Side-chain preferences of a minibinder against a bacterial SRPBCC domain-containing protein

The site on this bacterial SRPBCC domain-containing protein posed a problem of mixed chemistry. Tryptophans, methionines and a phenylalanine lay among charged side chains, so a binder had to cover nonpolar surface beside groups that are costly to remove from water. All structures and outcomes described here were computed, and none was measured.

Target sequence: MKNSHRNSALKIVRKFDVAPEKVFDAFTKPEAMRVWWTSDTEFDIDLKVGGQWTITREENDMTLTMTGEYLEVDPPHRLKYTIAMPQFSPNSDVIMIDIKPDRKGCVVTFVQTGKDIAAELHELPEGAVSESEKGWQQGFDLMAAAWKNKQE

Starting 92-residue minibinder: SVEYIAEILLKLKQDEGLHELVREQLRISFPDHFEMLAEPQKLIVKNADFFIEIFRGEPSSPFDGILKFILLAVANIIREAYDEVQRQLAAQ

Computed backbone of the complex, before any changes:
Amino acid sequence: MKNSHRNSALKIVRKFDVAPEKVFDAFTKPEAMRVWWTSDTEFDIDLKVGGQWTITREENDMTLTMTGEYLEVDPPHRLKYTIAMPQFSPNSDVIMIDIKPDRKGCVVTFVQTGKDIAAELHELPEGAVSESEKGWQQGFDLMAAAWKNKQE
Amino acid sequence: SVEYIAEILLKLKQDEGLHELVREQLRISFPDHFEMLAEPQKLIVKNADFFIEIFRGEPSSPFDGILKFILLAVANIIREAYDEVQRQLAAQ
């Protein structure tokens, strides 16, 4: 049974024990991105409004591509960009990331909207966690683990 | 089910004639999707072993999570076309 009102956006709220700048770098700098994307991933980042980003992964004889365009770049507090896998979908979703200071750390609000995430959430059984959320949360757990190890 | 999808993709990888029947059925049954799916379905079938592992696994990154959903959506449309081809062949 679905809720009486279906969600059309994925929202994740996380607390991290690092400054907002660390989180912003983890979304935008290839060295920090390698911590939470797969090791076989190549990054091509043009971090400016209208700039393109591309993440590629080689598998067998194919190159898997995730790509998008930056819509808002306001370090260290806000990032907004499109995200697509054009080999498999003509659609682009939008990622919005807000990073607010919270004592010594920060609170990150991550929102994904668009046709692809809306379709995924529409098909999701009540109480289930989407595959997209599982992937993002695993990435956020890897970030947190890496920062915790450096502090120790 | 993921295992039924896996069976279909491997059959289509191994049998070009069946793959062409399913591709044509996609065009007939899902004309709005077909233009969008013409290249994705070929890529998925050609690399079935890899995509089957994505379908079976838990996402370990955002790449895997987003990929898994999109690919399962495409794979289910392939399955519907496959099922229709099988019904047509059984009726002969």

Each candidate carried substitutions in the binder and was compared with the incumbent, the best design up to that point.

The first candidate had histidine in place of Phe51, a helix 3 residue that lay against the target's Met62 and Phe88. According to the prediction, it bound far worse than the incumbent. No reliable pose emerged, so the new contacts were unknown, but a smaller, more polar ring probably suited this nonpolar patch poorly.

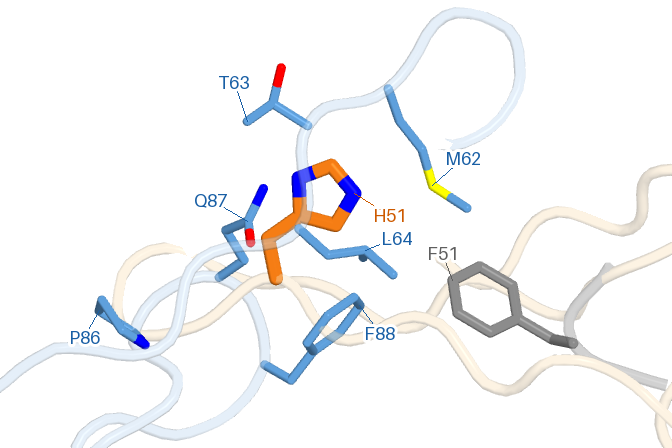
Histidine (orange) in place of Phe51 (gray), overlaid on the earlier pose, with target residues including Met62 and Phe88 in blue. In every panel, a dashed line is a polar contact in that particular model; some don't hold up in repeat predictions, and the text doesn't count them.

Valine in place of Ile66 shortened a helix 4 side chain that touched the target's Met66, Met85 and Trp136. Judged against the incumbent, the modelled hold was neither firmer nor looser. Valine kept both methionine contacts and lost the tryptophan, which suggested that this position did not need to reach it.

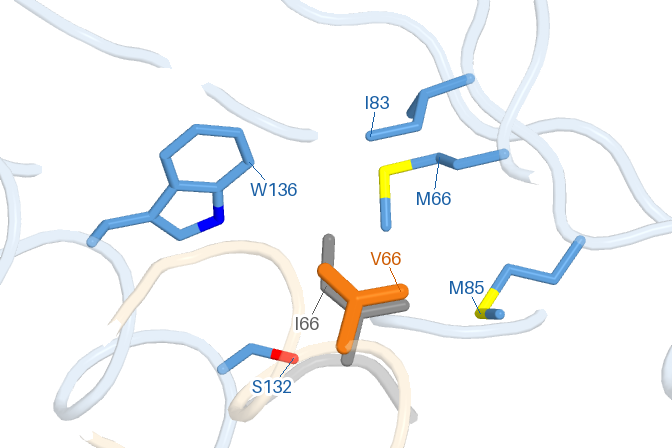
Valine in place of Ile66, with target Met66, Met85 and Trp136.

Isoleucine in place of Ser61 altered a loop residue that only grazed the target's Trp36, Thr38, Gly135 and Gln138. Per the model, binding moved neither up nor down. Isoleucine settled against target Trp37 and Thr38, but the closer packing brought no evident benefit.

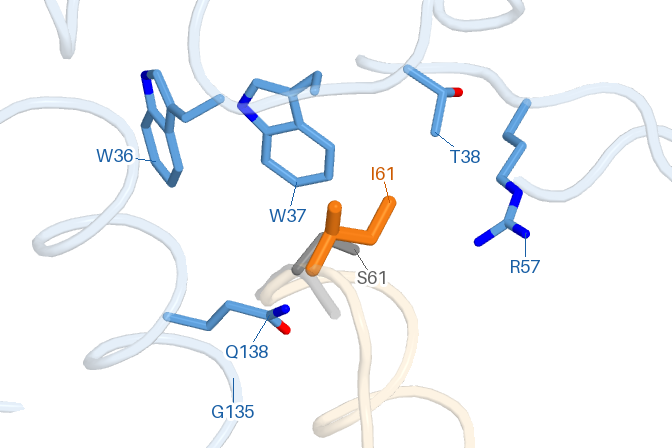
Isoleucine in place of Ser61, with target Trp36, Trp37 and Thr38.

The next candidate had tyrosine in place of Phe63 and asparagine in place of Gly65, both in helix 4. Phe63 had nestled among the target's Trp37, Ile55, Arg57, Leu64, Met66 and Met85, while Gly65 brushed target Glu131, Ser132 and Gly135. The pair was predicted to bind worse than the incumbent. No dependable pose was obtained. A buried hydroxyl or crowding at position 65 could have been responsible, and the two could not be separated.

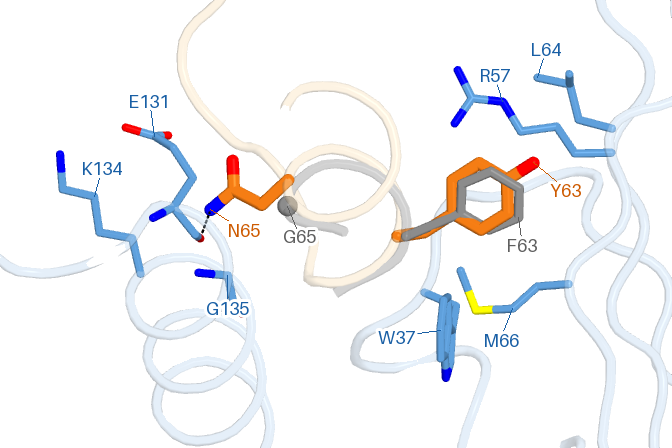
Tyrosine in place of Phe63 and asparagine in place of Gly65, with target Trp37, Arg57 and Glu131.

Lysine in place of Ser60 was combined with alanine in place of Phe69. The loop serine had scarcely reached the target's Gln138 and Leu142, and the helix 4 phenylalanine had rested on target Ala119 and Glu120. The computed hold was far firmer, and this candidate became the incumbent. Lys60 stayed peripheral and Ala69 kept the Glu120 contact, while binder Phe50 gained target Asn60 and binder Ile66 gained target Ile83. Removing a bulky ring may have let the helix seat better, although this pair alone could not assign the credit.

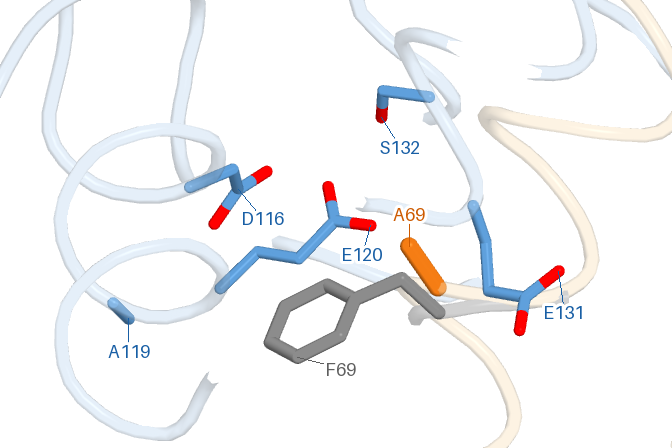
Alanine in place of Phe69, with target Asp116, Ala119 and Glu120.

Leucine in place of Ala69 enlarged the side chain facing the target's Glu120. According to the prediction, this candidate bound worse than the incumbent. Leucine reached target Asp116 and Ile117 as well, but among other shifts, binder Ile70 lost target Ser89. Nonpolar bulk beside two carboxylates probably cost more than its packing returned.

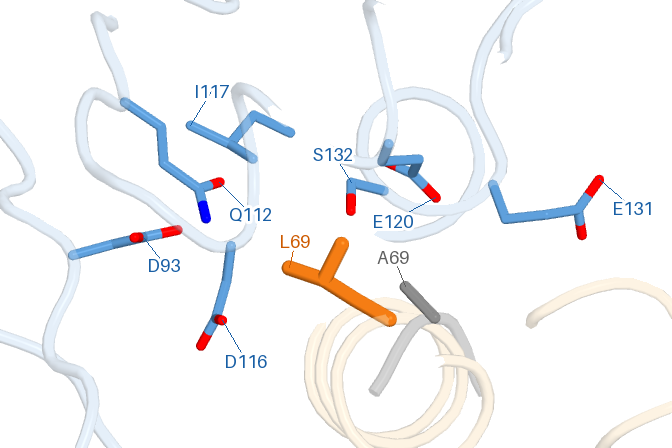
Leucine in place of Ala69, with target Asp116, Ile117 and Glu120.

Glycine in place of Lys60 removed a side chain that skimmed the target's Gln138 and Leu142. Against the incumbent, the predicted hold was about the same, and lysine was retained. Glycine made the same marginal contacts, and binder Ile70 gained target Asp116. Because the lysine appeared dispensable, the earlier gain more likely came from position 69.

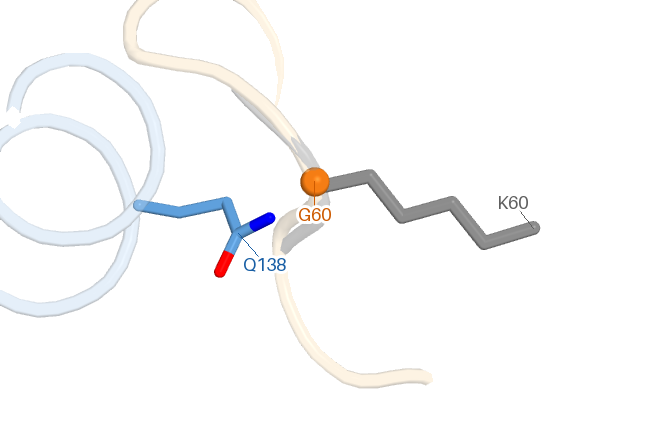
Glycine in place of Lys60, with target Gln138.

Serine in place of Leu71 changed a helix 4 residue that leaned on the target's Phe88. Per the model, binding moved upward, and the substitution was carried forward. Serine still touched Phe88, and binder Phe50 lost target Asn60. These contacts did not explain the gain, though a smaller side chain may have eased crowding around the target's ring.

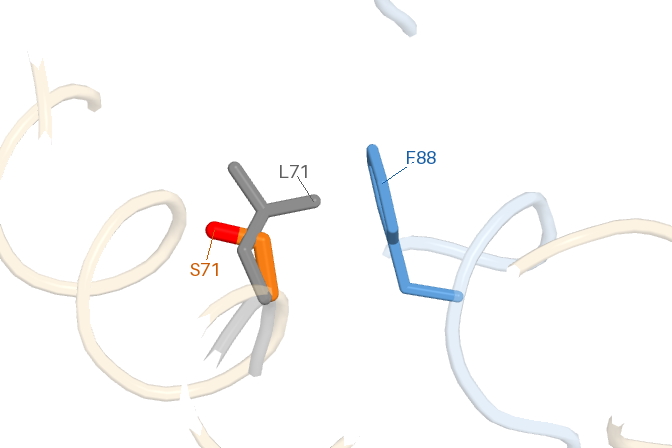
Serine in place of Leu71, with target Phe88.

Aspartate in place of Asn47 came with glutamate in place of Phe50. Both helix 3 residues had touched the target's Met62, and Phe50 also met target Glu59 and Leu64. The candidate was predicted to bind far worse than the incumbent. Asp47 made no lasting contact, Glu50 kept only Met62, and binder Pro40 and Leu43 came away from target Phe88, despite a few new contacts elsewhere. Lost aromatic packing and added negative charge near the target's Glu59 and Asp61 were both plausible causes.

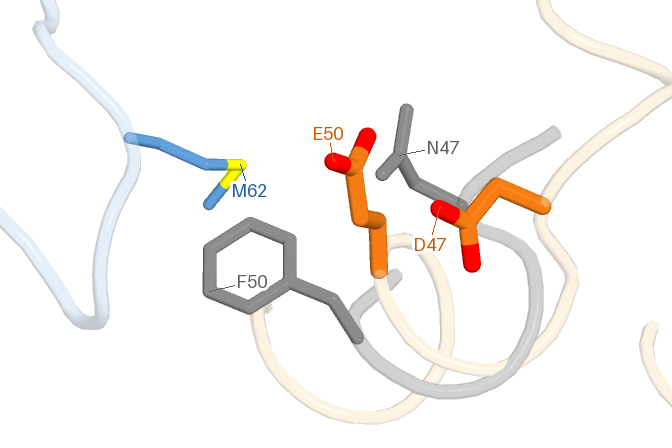
Aspartate in place of Asn47 and glutamate in place of Phe50, with target Met62 and the earlier binder overlaid on the new pose.

Another candidate had aspartate in place of Leu43 and valine in place of Ala69. Leu43, in helix 3, had spanned the target's Met62 and Phe88, and Ala69 had touched target Glu120. Judged against the incumbent, the modelled hold was looser. Asp43 hardly reached Met62, Val69 added target Glu131, and binder Ile70 lost target Ser89. Either a charge on the nonpolar patch or renewed bulk at position 69 could have accounted for the decline.

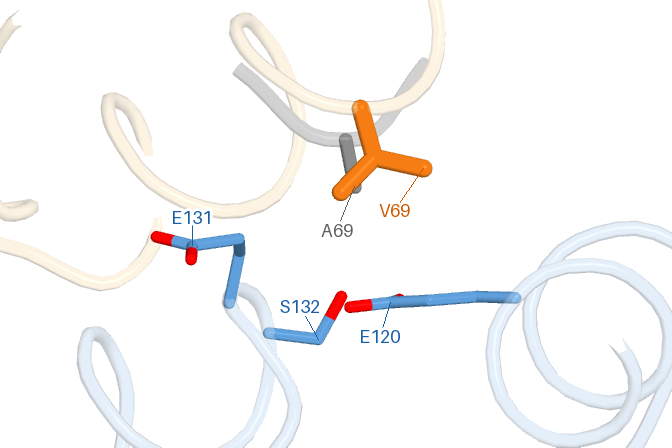
Valine in place of Ala69, with target Glu120, Glu131 and Ser132.

Valine in place of Ile66 was then paired with glycine in place of Ala69. Ile66 had contacted the target's Met66, Ile83, Met85 and Trp136, and Ala69 the target's Glu120. Computed binding stayed level with the incumbent, and neither substitution was kept. Valine lost only Ile83, glycine made little contact, and binder Ser61 lost target Trp37. Both positions seemed to tolerate trimming.

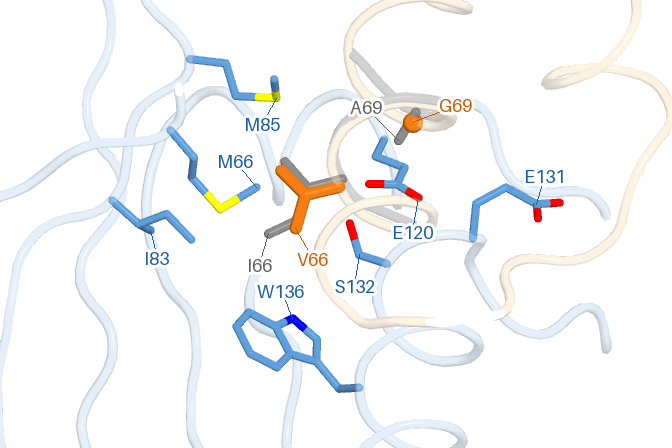
Valine in place of Ile66 and glycine in place of Ala69, with target Met66, Met85, Glu120 and Trp136.

Alanine in place of Pro40 changed a helix 3 residue that sat against the target's Phe88. According to the prediction, this candidate bound better, and it became the incumbent. Alanine only brushed target Gln87 and Phe88, but binder Met36 gained target Phe88 and Ser89, and binder His33 gained target Pro90. Binder Ser61 lost target Trp37. Removing the rigid proline may have let this stretch of helix fit the target's loop more closely.

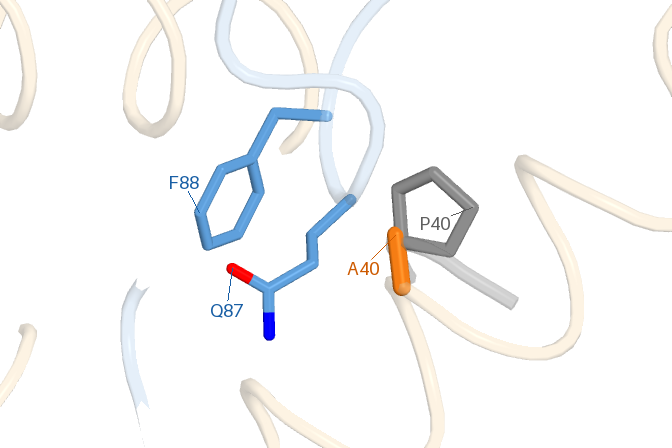
Alanine in place of Pro40, with target Gln87 and Phe88.

Proline in place of Gly65 altered the point where helix 4 passed lightly over the target's Glu131, Ser132 and Gly135. The predicted hold was looser than the incumbent's. Proline pressed against Glu131 and Gly135, while salt bridges from binder Lys46 to target Asp61 and from binder Glu58 to target Lys134 disappeared. The ring's bulk or its backbone constraint probably shifted the binder.

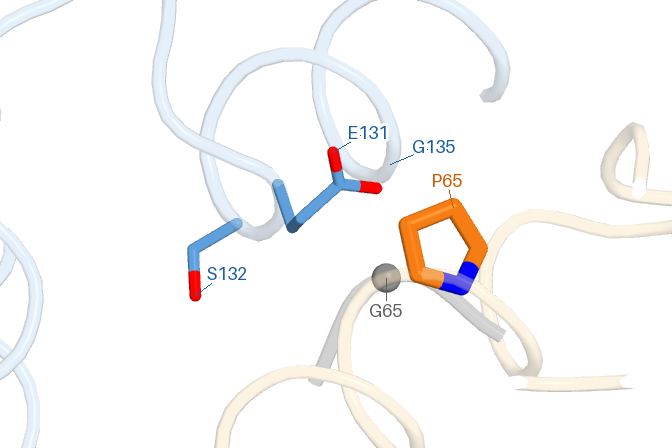
Proline in place of Gly65, with target Glu131, Ser132 and Gly135.

Leucine in place of Ile66 moved the branch point of a side chain touching the target's Met66, Met85 and Trp136. Per the model, binding neither rose nor fell, and isoleucine stayed. Leucine exchanged target Met85 for Ile83, and binder Lys46 lost its salt bridge to target Asp61. As with valine, the pocket appeared to accept a different aliphatic shape.

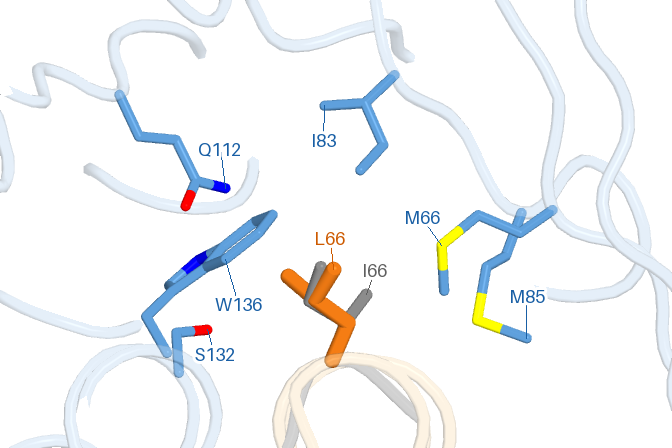
Leucine in place of Ile66, with target Met66, Ile83, Met85 and Trp136.

Glutamine was introduced in place of both Leu43 and Pro59. The leucine had covered the target's Met62 and Phe88, and the loop proline had rested on target Glu131 and Lys134. This candidate was predicted to bind worse than the incumbent. Gln43 only grazed Met62. Gln59 kept the proline's contacts and added a hydrogen bond to Glu131, but binder Glu58 lost its salt bridge to Lys134. Lost packing at position 43 would fit the earlier aspartate result, although neither candidate isolated it.

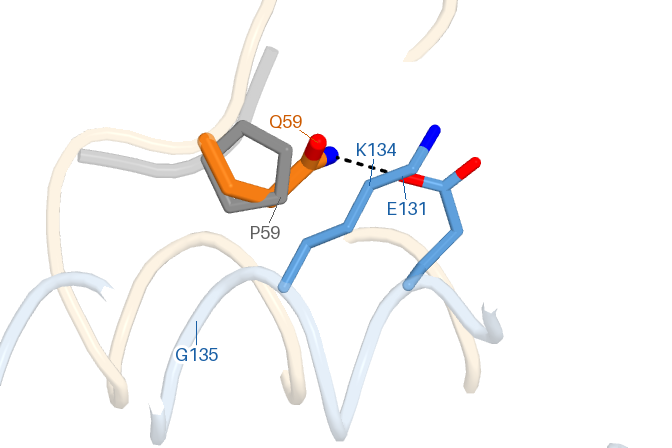
Glutamine in place of Pro59, with target Glu131, Lys134 and Gly135.

Tyrosine in place of Pro59 was combined with proline in place of Lys68. Pro59 had touched the target's Glu131 and Lys134, and Lys68 had formed a salt bridge with that same glutamate. Judged against the incumbent, the computed hold was far looser. Tyr59 merely skimmed target Gln138, Pro68 had no persistent contact, and the salt bridges of binder Lys46 and Glu58 were also lost. Proline may have distorted helix 4 while removing a charge pair, but the tyrosine could have contributed too.

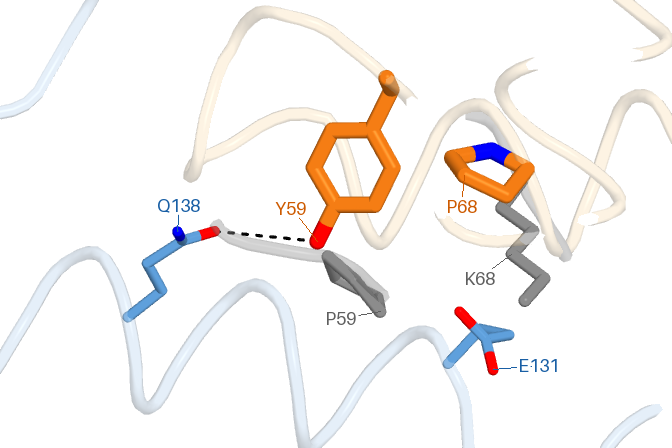
Tyrosine in place of Pro59 and proline in place of Lys68, with target Glu131 and Gln138 and the earlier binder overlaid on the new pose.

The best design overall had alanine in place of Pro40, lysine in place of Ser60, alanine in place of Phe69 and serine in place of Leu71. It was predicted to bind far better than the starting design, and its interface was modelled with confidence.

Final sequence: SVEYIAEILLKLKQDEGLHELVREQLRISFPDHFEMLAEAQKLIVKNADFFIEIFRGEPKSPFDGILKAISLAVANIIREAYDEVQRQLAAQ

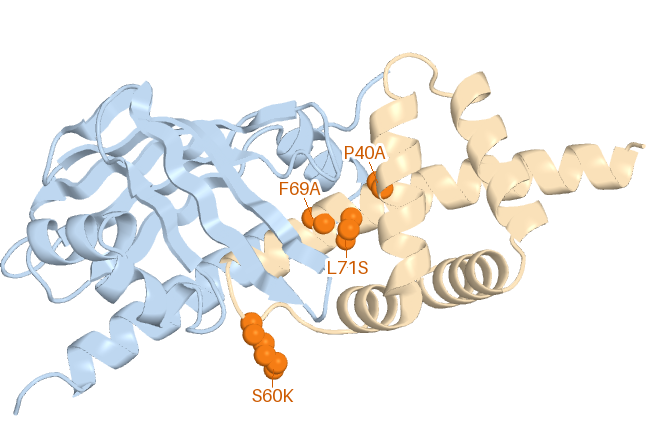
The whole final complex, with the target in pale blue, the binder in pale orange and side chains that differ from the start as orange spheres.

Taken together, the predictions favored a binder with two nonpolar contact surfaces. On helix 3, Leu43, Phe50 and Phe51 covered the patch around the target's Met62 and Phe88, although only Phe51 was tested alone. On helix 4, Pro62, Phe63, Ile66, Leu67 and Ile70 covered the surface around the target's Trp37, Met66, Met85 and Trp136, with valine or leucine serving about equally at binder position 66. Binder Lys46, Glu58, Asp64 and Lys68 paired with target Asp61, Lys134, Arg57 and Glu131, respectively, but the value of each pair was not isolated.

Around these surfaces, the predictions favored small binder residues: alanine at 40, glycine at 65, alanine or glycine at 69 and serine at 71. They were indifferent to the single substitutions tried at loop positions 60 and 61. They disfavored candidates that put polar or charged groups into the nonpolar contacts, proline at 65 or 68, or a large hydrophobic side chain at 69, beside the target's Asp116 and Glu120.